Mutating a nanobody against an mRNA interferase

The target was an mRNA interferase from the Terrabacteria group: MSAARPLLRRGHIVLVDLDPTVGSEAAKTRPAIVVGNNTANAAASRSERGVITVVPLTSNTGRVHEFQVLVTARESGLPRDSKAQAEQVRTVAVSRVTSVVGWLGAEQMGAVDDALRLHLAL

The starting nanobody, numbered sequentially rather than by an antibody scheme, was: EVQLVESGGGLVQPGRSLTLSCAASGFAVSSNIMGWYRQAPGKQRELVAAILPGYIDYADSVKGRFTISRDNAKNSIYLQMNSLRPEDTALYYCAAFFFSDPRSTTYWGQGTQVTVSS

Predicted starting complex, target first:
């Protein structure tokens, strides 16, 4: 029996392996925010072949564009401040998720929602 | 009760090495984000190194010189500090980060002093 895969929910911060990458895309294992709806997240959590939708986080917080969200260490539970990059929203295989390492509250998820709407012209 | 006890600090000459230890009780180090922070006099506390499942983050100032590691059997984390410089002089703290819904909690040790001087 392998270790049980965590039940993933919208707002969880997960570690995700984002390789291989092209150009300036985020690479290596990175924290990311789960942004898909919870019905889809539950189905993916039960599947070995499911997918989830995430917004990557980066510790490069020097400039935060309108389609990005500053997430402080306190808000995320991560060791230092991060920036959510809604413009890099992507689907990843659930198997790329190694662990849940934090959770954003409703206020910060609202900011992420706004950044996604802006980026995606919704 | 969560406790973190740092040890291994001391006075060392520049260029030498030191190993810090943090013994944890009340939780498993393997299941949590752990980190080393430091605070020099008159400065803010800063991240030195953090270890997460499958992910290690180092401050730029210590990359290549310091190594964080975890020993699950001893429920401890370590900081191997090589090529020490006077600028590394600080009180070094162990921290544990607990994910909980709806908020995370951070626990801190008491700290161990590292002094690097000729």
């Amino acid at each position: 029996m392998s270790a049980a895969r965590p039940l993933l929910r919208r707002g969880h911060i997960v570690l995700v392996d984002l390789d291989p990458t092209v150009g300036s895309e985020a690479a290596k294992t990175r924290p990311a925010i789960v942004v898909g709806n919870n019905t889809a997240n539950a189905a993916a959590s039960r599947s070995e072949r499911g997918v989830i939708t995430v917004v990557p986080l980066t510790s490069n917080t020097g400039r935060v564009h309108e389609f990005q969200v500053l997430v402080t260490a306190r808000e995320s539970g991560l060791p230092r401040d991060s920036k959510a990059q809604a413009e890099q929203v992507r689907t990843v295989a659930v198997s790329r998720v190694t662990s849940v390492v934090g959770w954003l509250g409703a206020e910060q998820m609202g900011a992420v929602d706004d950044a996604l709407r802006l980026h995606l012209a919704l | 009760e969560v406790q973190l006890v740092e040890s291994g600090g001391g006075l060392v000459q520049p260029g030498r090495s030191l190993t810090l230890s943090c013994a944890a009780s009340g939780f498993a180090v393997s299941s949590n984000i752990m980190g080393w922070y430091r605070q020099a006099p008159g400065k803010q506390r800063e991240l030195v190194a953090a270890i997460l499942p499958g992910y290690i983050d180092y401050a730029d100032s210590v990359k290549g010189r310091f190594t964080i590691s975890r020993d699950n059997a001893k429920n401890s984390i370590y900081l191997q500090m090589n090529s020490l410089r006077p600028e590394d002089t600080a009180l070094y703290y162990c921290a544990a980060f607990f994910f909980s819904d709806p908020r995370s909690t951070t626990y801190w040790g008491q700290g161990t002093q590292v002094t690097v001087s000729s």

Every structure and binding outcome here came from computation, not experiment.

1. The first step put tryptophan in place of Tyr55 in the binder's CDR2. The starting design could not be placed reliably on the target, so the tyrosine's contacts were unknown. The variant was predicted to bind less tightly than the start, which remained the running best. It had no dependable pose either, leaving the loss unexplained.

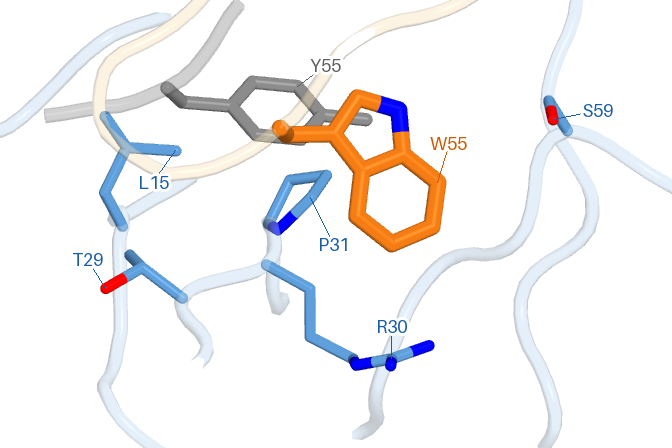
Tryptophan (orange) in place of Tyr55 (gray), with target residues Leu15, Thr29, Arg30, Pro31 and Ser59 in blue. Dashes in these pictures mark polar contacts in a single prediction; the text goes by what most predictions agree on, which may be fewer bonds.

2. Next came aspartate in place of Phe97 and serine in place of Asp101, both CDR3 residues with unknown contacts. With these mutations, predicted affinity fell, and neither was kept. The binding mode stayed uncertain, and their effects could not be separated.

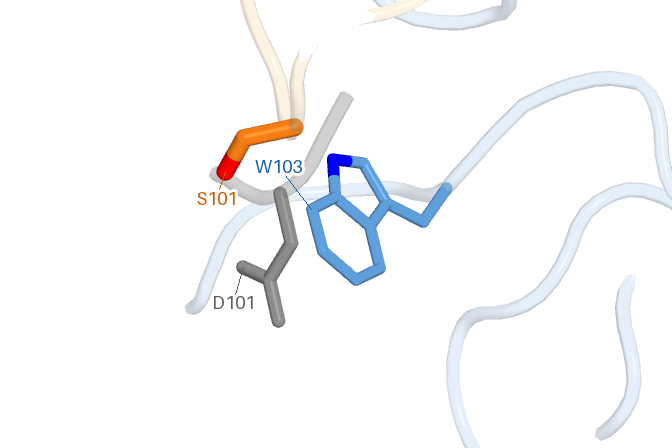
Serine in place of Asp101, with target Trp103.

3. This step put isoleucine in place of Asp101, again in the starting design. Binding-wise, the variant was predicted to be improved, and it became the running best. The binder now had a defined pose, with Ile101 resting against target Trp103. A hydrophobic side chain probably suited that indole ring better than a charged one.

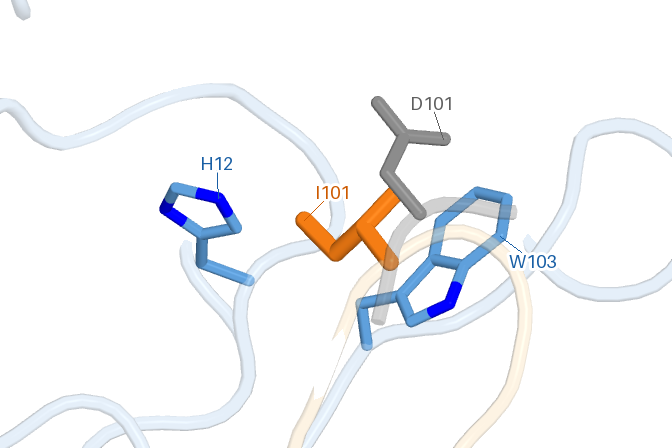
Isoleucine in place of Asp101, with target His12 and Trp103.

4. Isoleucine went in place of Phe98, a CDR3 residue that made no consistent contact with the target. Affinity was expected to hold steady with this mutation, and it was not adopted. Ile98 found no lasting partner either, which likely explained the indifference.

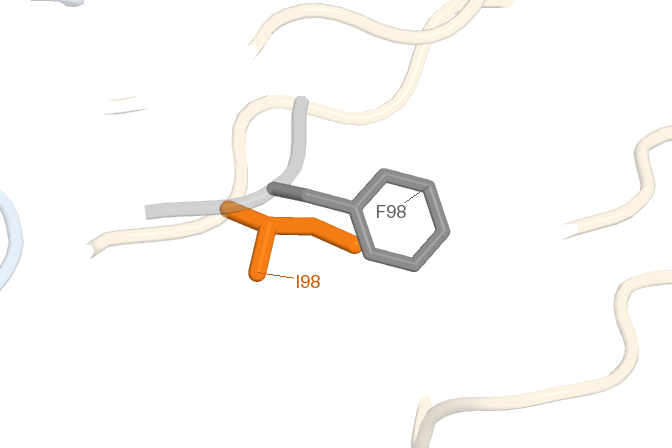
Isoleucine in place of Phe98, with no target residue near enough to show.

5. Histidine was tried in place of Phe97, which lay against target Pro79. The variant was predicted to bind about as well as the running best, so phenylalanine stayed. His97 only grazed target Gly77 and Pro79, suggesting that close packing by the phenyl ring was not essential.

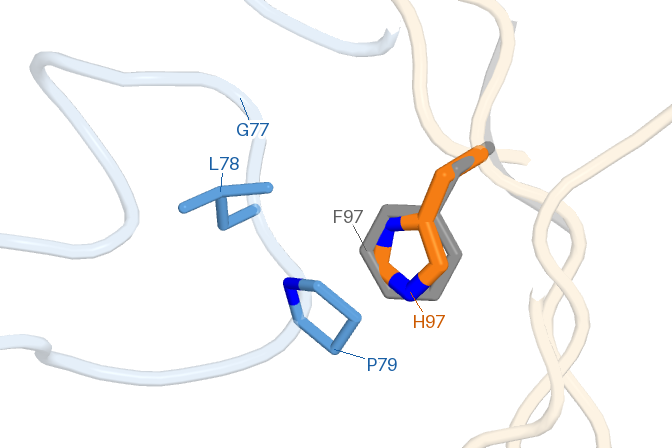
Histidine in place of Phe97, with target Gly77, Leu78 and Pro79.

6. This step combined tryptophan in place of Tyr55, which sat against target Thr29 and Pro31, with histidine in place of Phe97, the neighbor of target Pro79. Modelled affinity rose, and both were carried forward. Trp55 covered target Leu15, Pro31 and Pro79, while His97 again made only glancing contact. Since histidine alone had been neutral, the larger indole plausibly helped by bridging these nonpolar residues. Any benefit depended on context, though, because the same tryptophan had hurt the starting design.

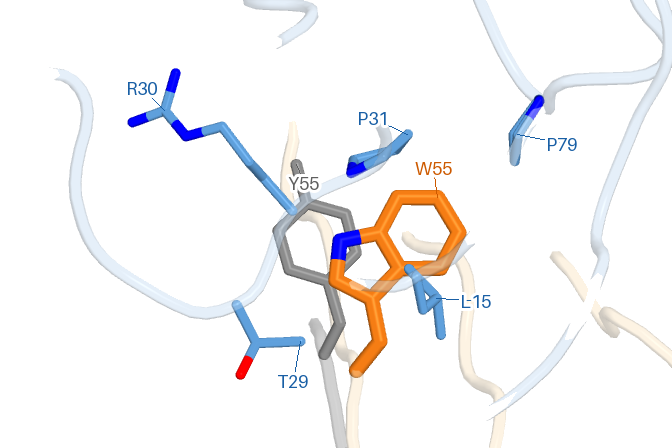
Tryptophan in place of Tyr55, with target Leu15, Thr29, Arg30, Pro31 and Pro79.

7. Glycine went in place of Asp57, the CDR2 residue that formed a salt bridge with target Arg80. Predicted binding was severely impaired, and the mutation was dropped. The variant no longer settled into a reliable pose. Losing the charge pair was the likely cause, although glycine may also have loosened the backbone.

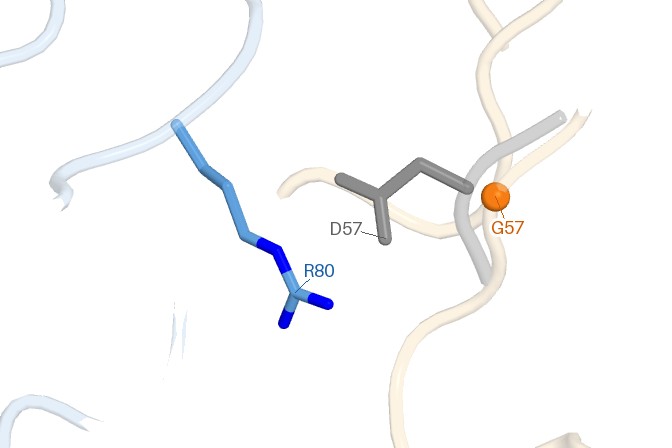
Glycine in place of Asp57, overlaid on the earlier design's pose, with target Arg80.

8. The next pair was methionine in place of Leu52, which leaned on target Leu15 from CDR2, and tryptophan in place of Pro102, which brushed target Trp103 from CDR3. A binder carrying both was expected to lose much of its affinity, so the running best stood. No trustworthy pose remained. Either the longer methionine or the bulky indole could have spoiled the fit.

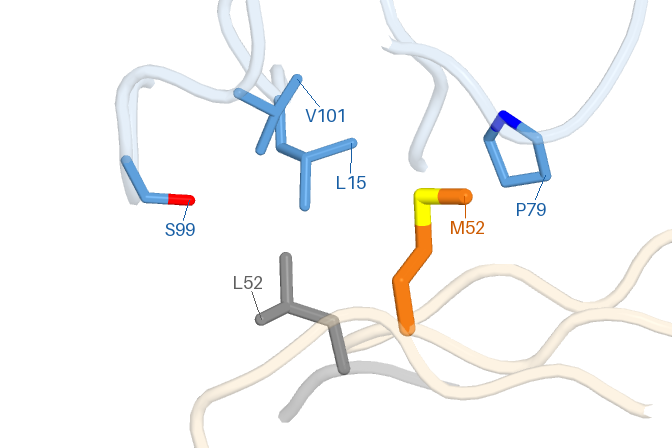
Methionine in place of Leu52, with target Leu15, Pro79, Ser99 and Val101.

9. Arginine in place of Ile33 came with tyrosine in place of Gly54. Ile33, in CDR1, packed against target Pro79 and Val101, while Gly54, in CDR2, just reached target Thr29. The variant was predicted to bind far less tightly than the running best and was discarded. Its placement was uncertain. A charge on a nonpolar patch could have been costly, as could a ring where there had been no side chain.

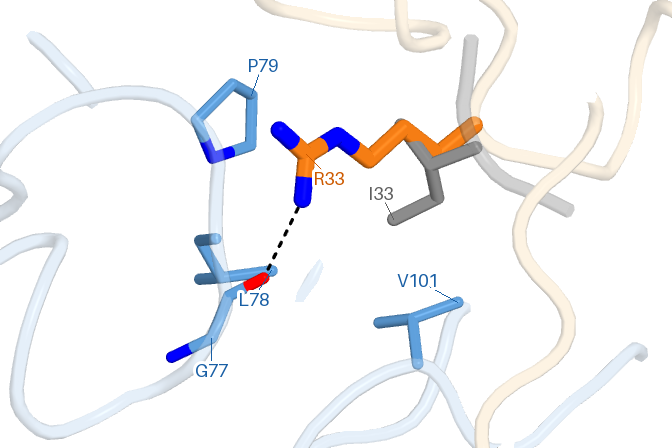
Arginine in place of Ile33, with target Gly77, Leu78, Pro79 and Val101.

10. This step put methionine in place of Ile33, on target Pro79 and Val101, and tryptophan in place of Asp57, the partner of target Arg80. Computed affinity fell sharply, and neither was kept. Again there was no reliable pose. As in step 7, removing the salt bridge might have been enough, so methionine could not be judged separately.

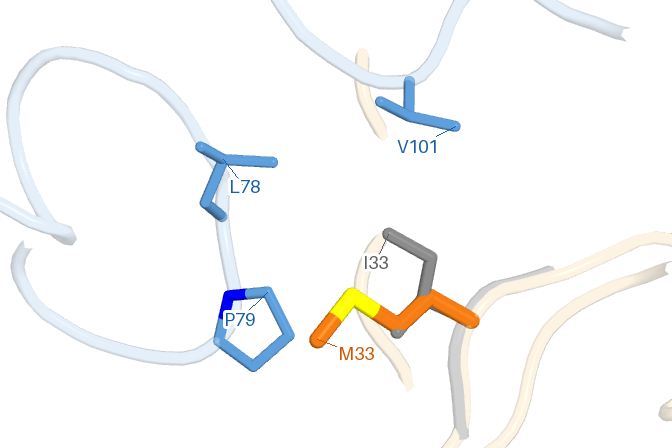
Methionine in place of Ile33, overlaid on the earlier design's pose, with target Leu78, Pro79 and Val101.

11. Leucine went in place of Trp55, which spanned target Leu15, Pro31 and Pro79, and phenylalanine in place of Ile101, which met target Trp103. Binding-wise, the variant was predicted to be impaired, and it was set aside. Leu55 retained only target Leu15, and Phe101 had no stable contact. Binder Leu52 picked up target Pro79, apparently too little to offset the packing lost at both sites.

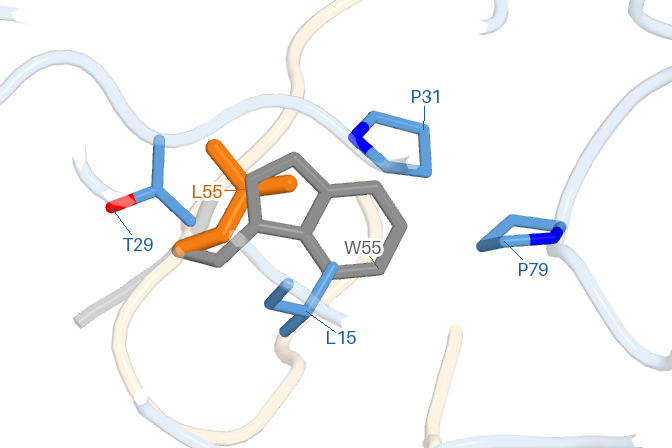
Leucine in place of Trp55, with target Leu15, Thr29, Pro31 and Pro79.

12. Lysine was tried in place of Pro53, a CDR2 residue in slight contact with target Leu15. Affinity was expected to rise greatly with this mutation, making the variant the running best. Lys53 hydrogen-bonded to target Ser99 and the backbone of target Thr98. Elsewhere, binder Trp55 gained packing against target Thr29, and binder Asp57 a hydrogen bond to target Ser59. The long, amine-tipped side chain probably reached polar groups that proline could not, and removing proline may have let the loop settle.

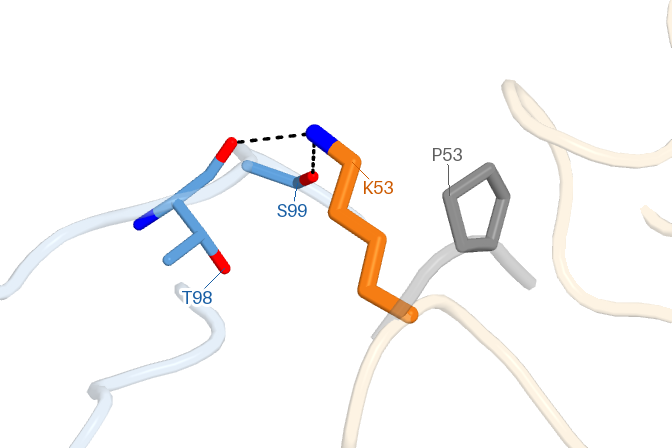
Lysine in place of Pro53, with target Thr98 and Ser99.

13. Within CDR2, valine went in place of Leu52, which rested on target Leu15, and tryptophan in place of Ala59, which skimmed target Arg80. The variant was predicted to bind much more weakly than the running best and was not kept. Val52 still met target Leu15, and Trp59 lay against target Arg80. However, binder Lys53 traded its hydrogen bonds for contact with target Leu15, and binder His97 lost the packing it had by then made on target Pro79. One or both mutations seemingly shifted the interface at the expense of better interactions.

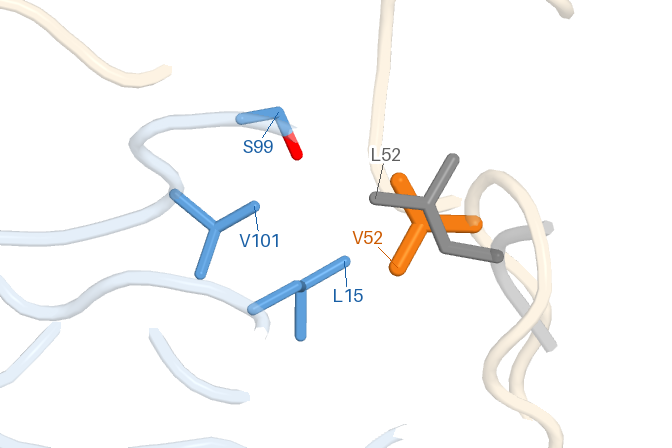
Valine in place of Leu52, with target Leu15, Ser99 and Val101.

14. Tyrosine went in place of Phe99, whose ring extended from CDR3 along the target strand from Val100 to Trp103. Predicted affinity stayed about where it was, and Phe99 was retained. Tyr99 hydrogen-bonded to target His12 and kept Val100 through Gly102, but no longer packed against Trp103. The gain and loss may have cancelled.

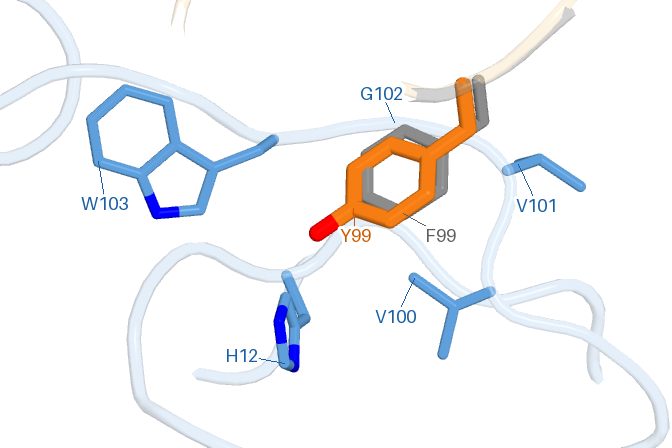
Tyrosine in place of Phe99, with target His12 and Val100 through Trp103.

15. This step paired isoleucine in place of Phe98 with arginine in place of Ser100, at CDR3 positions without persistent target contacts. Modelled binding was improved, and both entered the running best. Neither new residue engaged the target steadily, but binder Pro102 now packed against target Trp103, hinting at a change in loop shape. Ile98 alone had been neutral in an earlier background, but arginine was never tried alone, so the credit stayed with the pair.

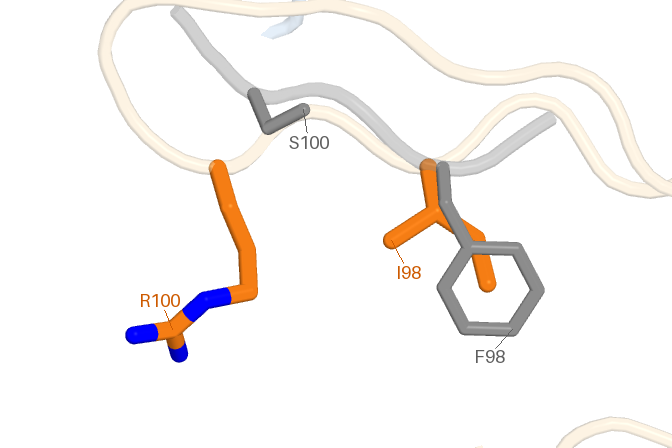
Arginine in place of Ser100 and isoleucine in place of Phe98, with no target residue near enough to show.

16. Valine went in place of Lys53, the hydrogen-bond donor to target Thr98 and Ser99, and leucine in place of Phe99, which covered target Val100 through Trp103. A binder carrying both was expected to drop steeply in affinity, and the pair was rejected. Val53 made no lasting contact, Leu99 reached only target Gly102, and binder Pro102 lost its packing on target Trp103. Both the polar and the packing losses probably contributed.

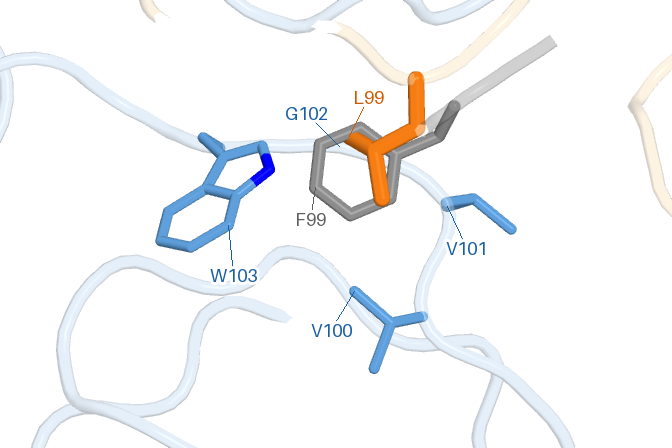
Leucine in place of Phe99, with target Val100, Val101, Gly102 and Trp103.

17. Leucine was tried in place of Ile101, which sat against target Trp103. The variant was predicted to bind about as well as the running best, so isoleucine stayed. Leu101 made the same contact, suggesting that either aliphatic shape fitted.

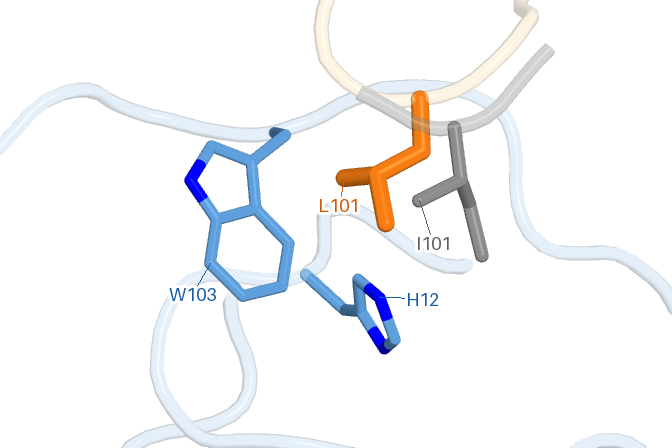
Leucine in place of Ile101, with target His12 and Trp103.

The best design overall came from step 15 and carried Lys53, Trp55, His97, Ile98, Arg100 and Ile101. It had a confidently modelled interface and was predicted to bind far better than the start.

Its sequence was: EVQLVESGGGLVQPGRSLTLSCAASGFAVSSNIMGWYRQAPGKQRELVAAILKGWIDYADSVKGRFTISRDNAKNSIYLQMNSLRPEDTALYYCAAHIFRIPRSTTYWGQGTQVTVSS

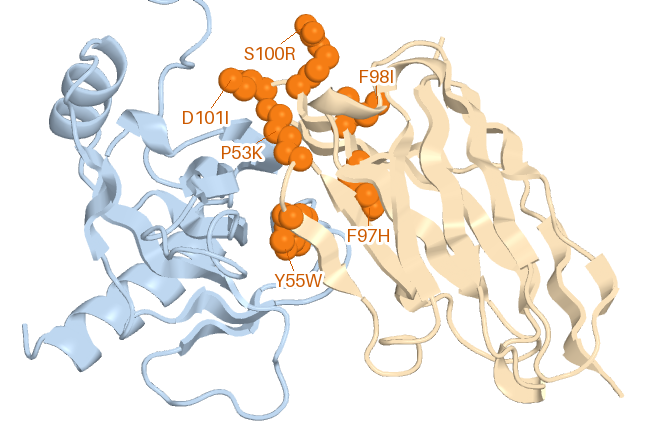
The final complex, with the target in pale blue, the binder in pale orange and the side chains that differ from the start as orange spheres.

The predictions favored nonpolar cover over target Leu15, Pro31, Pro79 and Val101, supplied by aliphatic Ile33 and Leu52 and a large aromatic at binder position 55. Binder Tyr37, Leu47, Ala50 and His97 also surrounded target Pro79, with Tyr37 hydrogen-bonding to its backbone. Along the target strand ending at Trp103, the preference was for phenylalanine or tyrosine at binder position 99 and isoleucine or leucine at 101, backed by Pro102. The favored polar anchors were lysine at 53, reaching target Thr98 and Ser99, and aspartate at 57, engaging target Ser59 and Arg80. That arginine also hydrogen-bonded to the backbone of binder Tyr58.

The clearest thing to avoid, by these predictions, was losing Asp57. On the weaker evidence of paired mutations, they also disfavored smaller aliphatic residues in place of Lys53, Trp55 or Phe99, replacing Ile33 or Leu52, and adding bulky rings at binder positions 54, 59, 101 or 102.